A surface that mixes exposed hydrophobic side chains with charged ones poses a double problem: a binder has to cover the greasy parts without burying polar groups unpartnered. The mostly helical site here was of that kind, on the bacterial UPF0251 protein US54_C0010G0013, and the binder was an antibody Fv. All structures and outcomes below were computed, and none was measured.

Target sequence: MRPKLRRCLRFKPNVYYFKPQGIPLRQLEEVVILPDELEALKLYEVDGLDQKKAAVKMKISQPTFARILDSAIKKVVLAIIKGKSIRIEEK

Starting design: VH: QVQLVQSGAEVKKPGASVKVSCKASGYTFTDYTIHWVRQAPGQGLEWVGWIIISEDVTFYAQKFRGRVTMTRDTSISTAYMELSRLRSDDTAVYYCARPKFLLPSGNGGQDPWGRGTLVTVSS VL: QAVLTQPPSVSGAPGQRVTISCTGSSSKSGFGPYIHWYQQLPGTAPKLLIYENSNRPSGVPDRFSGSKSGTSASLAITGLQAEDEADYYCQSNPLLAILQVFGGGTQLTVL

Backbone model:
Amino acid sequence: MRPKLRRCLRFKPNVYYFKPQGIPLRQLEEVVILPDELEALKLYEVDGLDQKKAAVKMKISQPTFARILDSAIKKVVLAIIKGKSIRIEEK
Amino acid sequence: QVQLVQSGAEVKKPGASVKVSCKASGYTFTDYTIHWVRQAPGQGLEWVGWIIISEDVTFYAQKFRGRVTMTRDTSISTAYMELSRLRSDDTAVYYCARPKFLLPSGNGGQDPWGRGTLVTVSS
Amino acid sequence: QAVLTQPPSVSGAPGQRVTISCTGSSSKSGFGPYIHWYQQLPGTAPKLLIYENSNRPSGVPDRFSGSKSGTSASLAITGLQAEDEADYYCQSNPLLAILQVFGGGTQLTVL
Repeated sequence: MRPKLRRCLRFKPNVYYFKPQGIPLRQLEEVVILPDELEALKLYEVDGLDQKKAAVKMKISQPTFARILDSAIKKVVLAIIKGKSIRIEEK
Repeated sequence: QVQLVQSGAEVKKPGASVKVSCKASGYTFTDYTIHWVRQAPGQGLEWVGWIIISEDVTFYAQKFRGRVTMTRDTSISTAYMELSRLRSDDTAVYYCARPKFLLPSGNGGQDPWGRGTLVTVSS
Repeated sequence: QAVLTQPPSVSGAPGQRVTISCTGSSSKSGFGPYIHWYQQLPGTAPKLLIYENSNRPSGVPDRFSGSKSGTSASLAITGLQAEDEADYYCQSNPLLAILQVFGGGTQLTVL
């Protein structure tokens, strides 16, 4: 159902998709990255903050940050290895 | 106390296989990845691959694909590395190591390491 | 294939400062945002010395420090002691730590 904007299917402006090339989205398992998971990935992998500093930025404990980051990285790594699509939710 | 205890030294002939074990204690085994790293005599560290214990998902360095198999037995908290079609240049100390953090692939470096298993391949 | 280049050897006298460099071949070969350092004493397994560029694990003296800028990282050892004579390895883990790359190692000699 990729080209549905003209058929009154609403594009979700807070949704971001990443998928393997050449495979229709309907044939792919999907991994969903939650808003806090995306923030953790950005702070740790992009901004280069260690877990303690990143946790401060998110106003959570370092152990909580570690669990969020672990879930996020595991989802992305497994999606790459197993050939899944990734949908990013925004809030 | 987190520990990784490896199996003892092995002597093998070219063409054989070897299976090295790594028993984990002091933490929840299924929460972490196990990495395998080797070091030939007088040489540097060379990454062999990893296994995500919870998912039974492996990833191997290109040099070892087709010859290495990493497995685990969660009932005894033990990881294994098997290397087949051994050659003399496979003579090395083989280490298992755990990532410092819960990250599946080991961001944060490896801590702790096992003491290593010497595998000697000679005719 | 990512390559991390370290000098093969460095030396210093007791009490001096030494540095060990770790340089990636390019950002395209996946140097990653983090470099870790290991100390390997003769006949022993590697020991994590610095993680995530500049953090020390518990039990590592503050005379060991790390830094990273771009595709270059550095381990500094101040107040050099005889016990610091060892091999030192840097490590990167590019592609969200899917890959693991070690430098070739640096042999530190204390004069």

H: and L: mark the binder's heavy and light chains, and residues without a prefix belong to the target. Numbering runs sequentially along each chain. Each candidate was built on and compared with the reference, meaning the best design up to that point.

The first candidate modeled H:Leu103→Val in CDR-H3, which appeared to leave predicted binding unaffected. Neither version was placed reliably on the target, so there were no contacts to compare, and the starting design remained the reference.

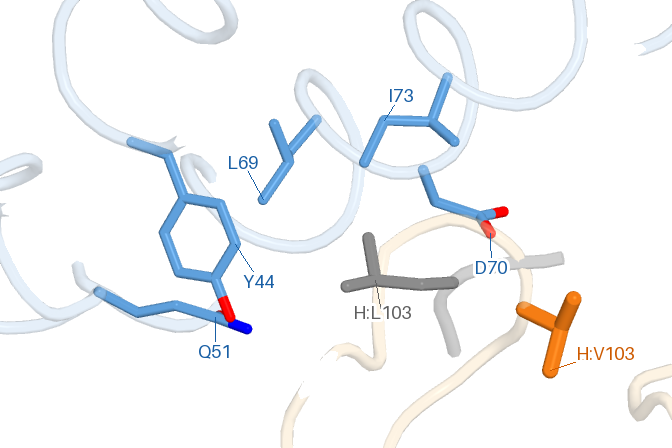
H:Leu103→Val, with the old side chain in gray, the new one in orange, and target Tyr44, Gln51, Leu69, Asp70 and Ile73 in blue. These views use one predicted model apiece and draw its polar contacts as dashes; the text goes by what most predictions agree on, which may be fewer bonds.

The binder was altered by H:Ile52→Ser in CDR-H2, and its predicted grip loosened. Losing hydrophobic bulk may have been the cost, but with both poses uncertain that is only a guess. Isoleucine stayed.

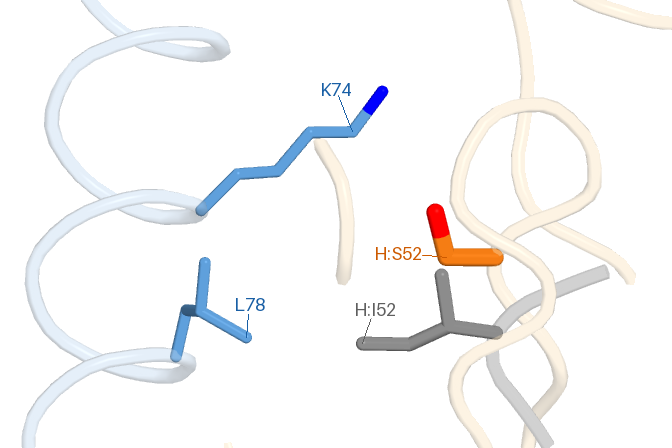
H:Ile52→Ser, with target Lys74 and Leu78.

The L:Tyr34→His form, changed in CDR-L1, was predicted to grip far more tightly and became the reference. Where the tyrosine version had no dependable pose, histidine rested against Tyr44 and Gly48 and hydrogen-bonded to the backbone of Gly48 and Leu49. Its compact ring probably put nitrogens within reach of this target loop in a geometry that the longer tyrosine could not match.

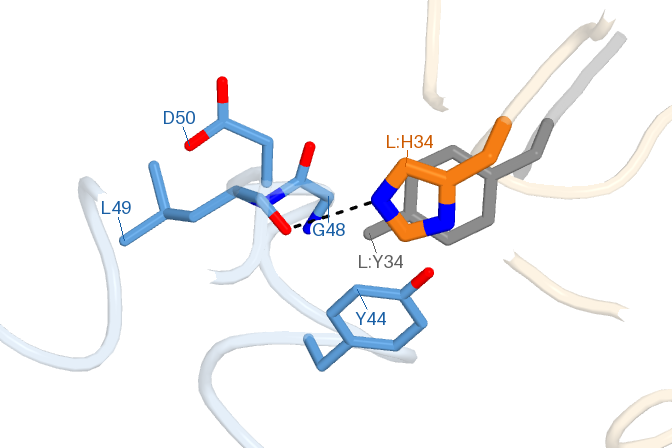
L:Tyr34→His, with target Tyr44, Gly48, Leu49 and Asp50.

Modeling H:Phe101→Thr in CDR-H3 suggested about the same binding. Both side chains only grazed Gln51, so the ring apparently contributed little here. A new contact between L:Ile98 and Ile80 did not earn the replacement a place.

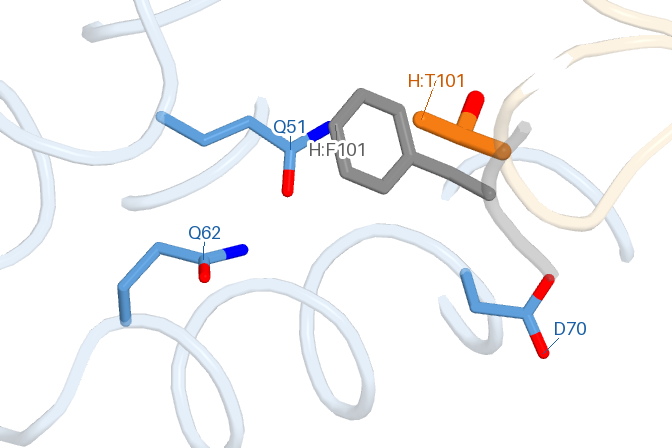
H:Phe101→Thr, with target Gln51, Gln62 and Asp70.

With H:Ser54→Asp in CDR-H2, the computed grip stayed as it was. A glancing contact with Lys74 became a salt bridge. H:Leu103 also gained a backbone hydrogen bond to Asp70 and took over packing against Lys74 from H:Pro104. The cost of stripping water from the charges may have offset their attraction, and serine was retained.

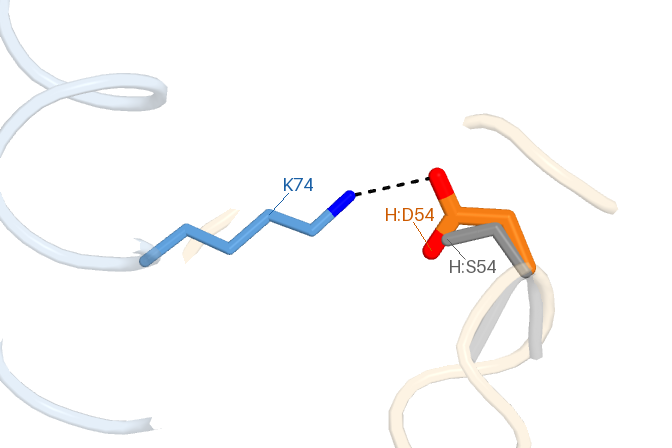
H:Ser54→Asp, with target Lys74.

The L:Ala97→Gly form, changed in CDR-L3, was predicted to hold more tightly and was carried forward. Neither residue touched the target consistently, although H:Ser54 gained a hydrogen bond to Lys74. Glycine's backbone freedom may have let the loop settle better, but direct contacts did not explain the gain.

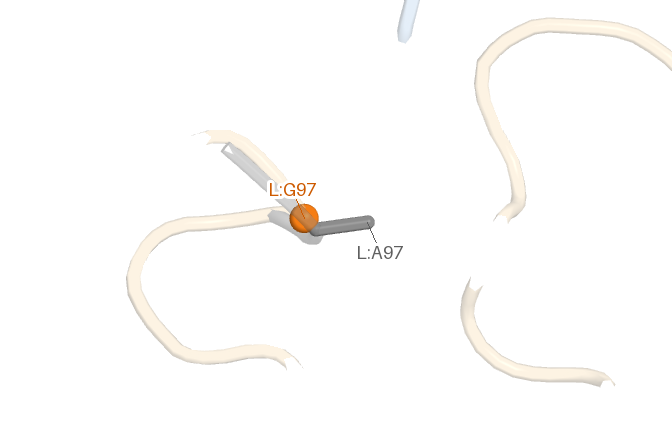
L:Ala97→Gly, with no target residue near enough to draw.

The next candidate modeled H:Pro104→Phe in CDR-H3, with no clear effect on expected binding. Proline had lain against Asp70, Ile73 and Lys74, whereas phenylalanine covered Ile73 and Val77. Elsewhere H:Ile52 met Leu78, and L:Glu52 came near the similarly charged Asp50. Gains and losses plausibly cancelled, and proline stayed.

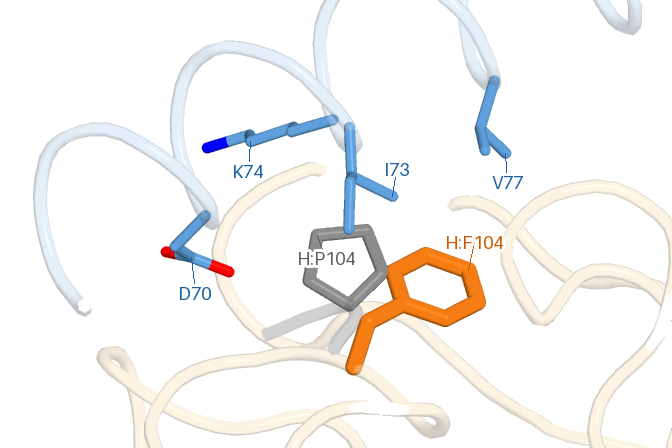
H:Pro104→Phe, with target Asp70, Ile73, Lys74 and Val77.

The binder was altered by H:Asp111→Phe in CDR-H3, which tightened its predicted grip and gave a new reference. Neither residue made lasting contact with the target, but the loop's other contacts changed. H:Phe101 left Gln51 for Ile73 and Lys74, and H:Lys100 packed against Asp70 in place of H:Leu102 and H:Pro104. The benefit was probably indirect, perhaps through presenting the H:Phe101 ring to a more hydrophobic patch.

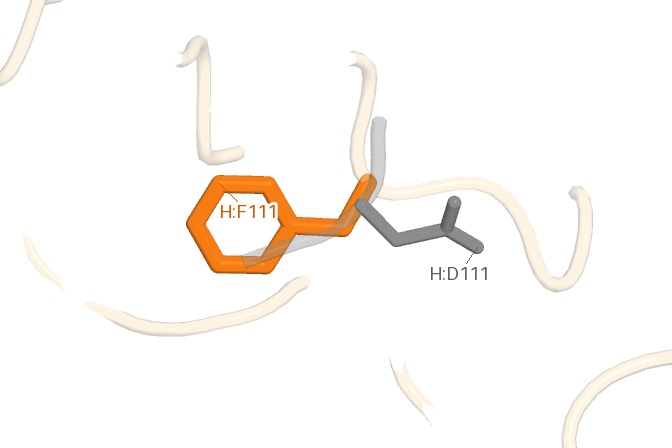
H:Asp111→Phe, with no target residue close enough to show.

On this reference, the H:Ser54→Asp form again gripped about as tightly in the model. The hydrogen bond to Lys74 became a salt bridge and H:Val57 reached Lys82, but H:Glu55 lost its own bridge to Lys74. One acid seemed simply to displace another, so the replacement was left out.

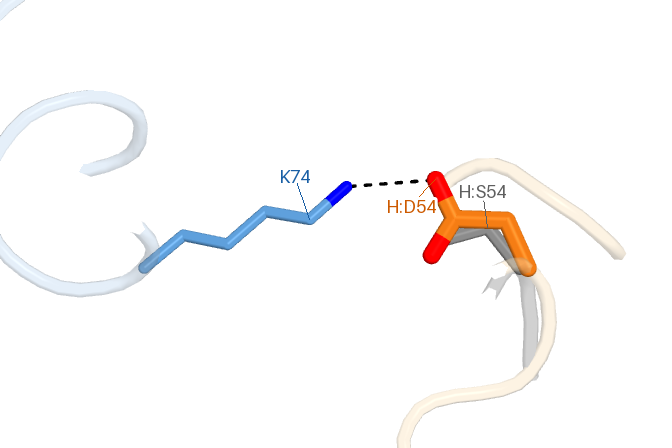
H:Ser54→Asp on the updated reference, with target Lys74.

Modeling H:Ile52→Leu left apparent binding unchanged. Leucine kept the Leu78 contact and added one with Lys74, without displacing the reference. Taken with the serine result, this suggested that hydrophobic bulk mattered here more than exact branching.

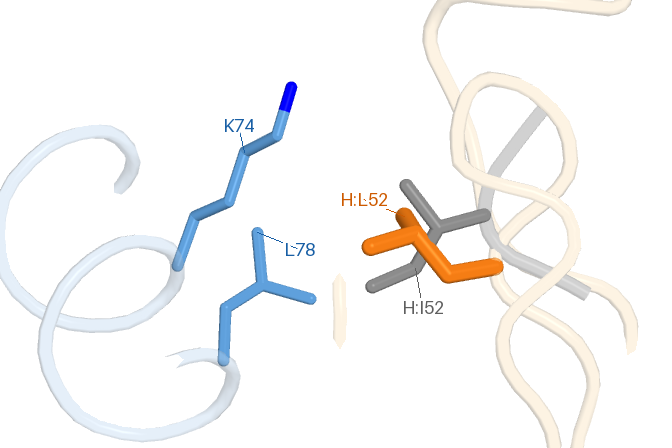
H:Ile52→Leu, with target Lys74 and Leu78.

After H:Phe101→Arg, the predicted grip was much as before. Arginine found no steady partner where the ring had covered Ile73 and Lys74, and the pose shifted. H:Lys100 left Asp70 and H:Leu103 left Tyr44, while L:Glu52 parted from Asp50. Reduced repulsion might have compensated, but the result cautions against crediting the ring alone for the earlier gain. Phenylalanine was kept.

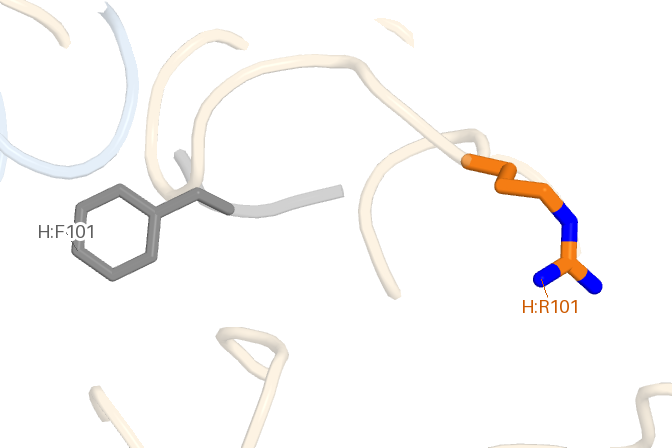
H:Phe101→Arg, with the old binder laid onto the new pose and no target residue near enough to draw.

The H:Ser54→Asn form was expected to bind just as tightly and was not adopted. The hydrogen bond to Lys74 vanished with nothing in its place, implying that it had been worth little.

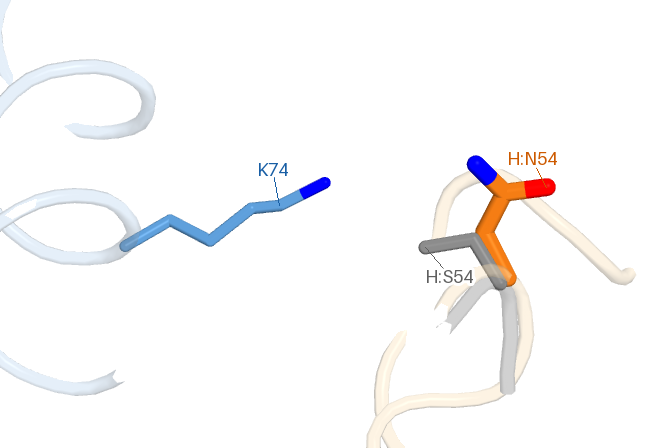
H:Ser54→Asn, with target Lys74.

Another candidate modeled L:Lys28→Asn in CDR-L1, and predicted binding was unaffected. Neither side chain engaged the target steadily. L:Glu52 moved away from Asp50 with no evident reward, and the reference stood.

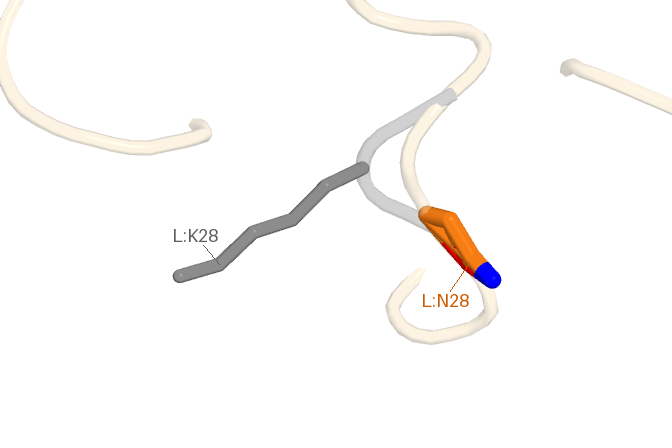
L:Lys28→Asn, with no target residue within drawing range.

Altering the binder by H:Ser54→Glu kept its computed grip as it was. Glutamate replaced the hydrogen bond to Lys74 with a salt bridge, the H:Gly106 backbone bonded to Gln62, and L:Glu52 drew away from Asp50. These attractive-looking changes did not explain the flat result, though it matched both aspartate candidates. Serine remained.

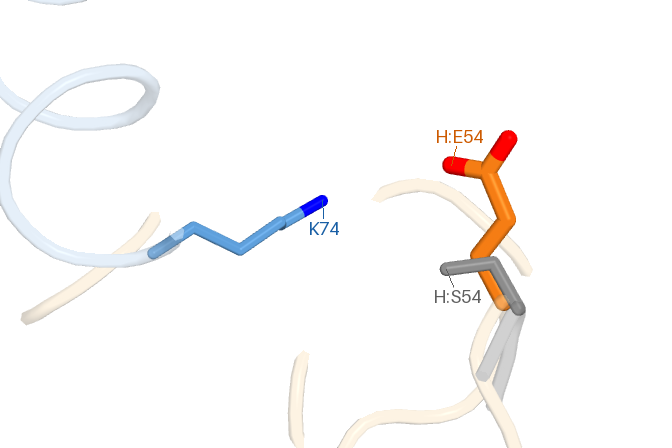
H:Ser54→Glu, with target Lys74.

The H:Leu102→Tyr form, changed in CDR-H3, was predicted to hold equally well and was set aside. Leucine had touched Val77, while tyrosine lay against Ala66. Both H:Glu55 and H:Phe101 lost their contacts with Lys74, salt bridge included, again suggesting that this lysine was a dispensable partner.

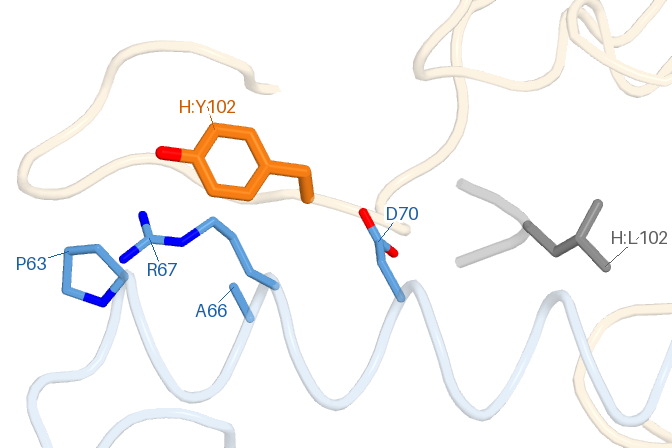
H:Leu102→Tyr, with the old binder laid onto the new pose, and target Pro63, Ala66, Arg67 and Asp70.

Modeling L:His34→Leu indicated impaired binding. Leucine still leaned on Tyr44 but lost the Gly48 packing and the backbone hydrogen bonds to Gly48 and Leu49, which a new contact between L:Glu52 and Gln51 did not make up for. Hydrophobic packing alone was apparently insufficient, so histidine stayed.

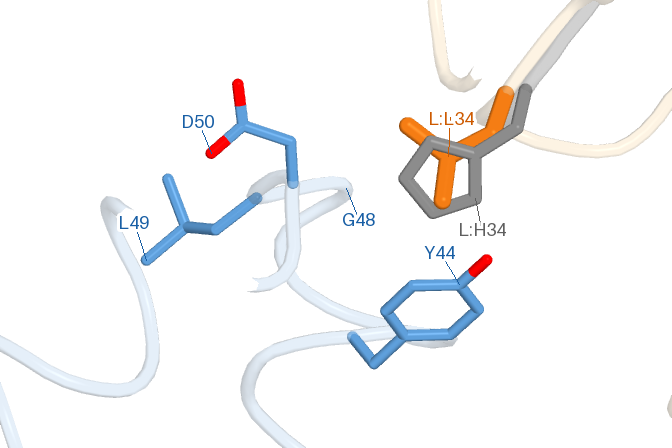
L:His34→Leu, with target Tyr44, Gly48, Leu49 and Asp50.

The best design overall combined L:Tyr34→His, L:Ala97→Gly and H:Asp111→Phe. It ranked far above the start in predicted binding, with a confidently modeled interface.

Final design: VH: QVQLVQSGAEVKKPGASVKVSCKASGYTFTDYTIHWVRQAPGQGLEWVGWIIISEDVTFYAQKFRGRVTMTRDTSISTAYMELSRLRSDDTAVYYCARPKFLLPSGNGGQFPWGRGTLVTVSS VL: QAVLTQPPSVSGAPGQRVTISCTGSSSKSGFGPHIHWYQQLPGTAPKLLIYENSNRPSGVPDRFSGSKSGTSASLAITGLQAEDEADYYCQSNPLLGILQVFGGGTQLTVL

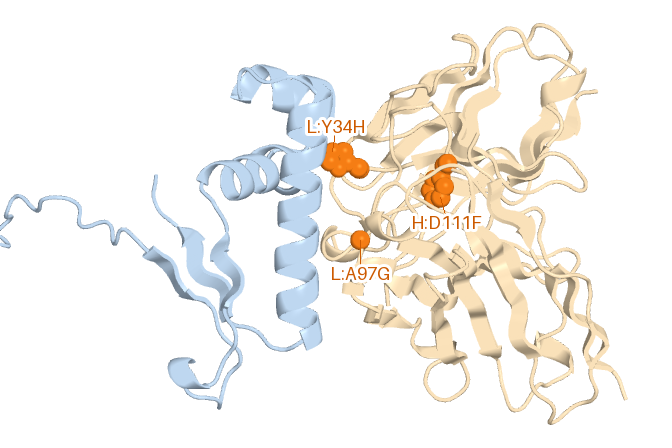
The final complex, with the target in pale blue, the binder in pale orange and the side chains that differ from the start as orange spheres.

What the predictions favored most clearly was L:His34, a compact polar ring that could pack against Tyr44 while bonding to the Gly48 and Leu49 backbone. The favored design also covered Val76, Val77, Leu78, Ile80 and Ile81 with hydrophobic side chains, supplied by H:Trp50, H:Ile52, H:Val57, H:Phe59, H:Leu102, L:Leu96 and L:Ile98. Away from direct contact, L:Gly97 and H:Phe111 were preferred, probably for their effects on loop shape, while H:Phe101, H:Leu102 and H:Pro104 tolerated the replacements tried.

The choices to avoid, by these predictions, were tyrosine or leucine in place of L:His34 and a small polar residue such as serine in place of H:Ile52. Adding an acid opposite Lys74 did no harm, but the salt bridge it formed brought no predicted gain.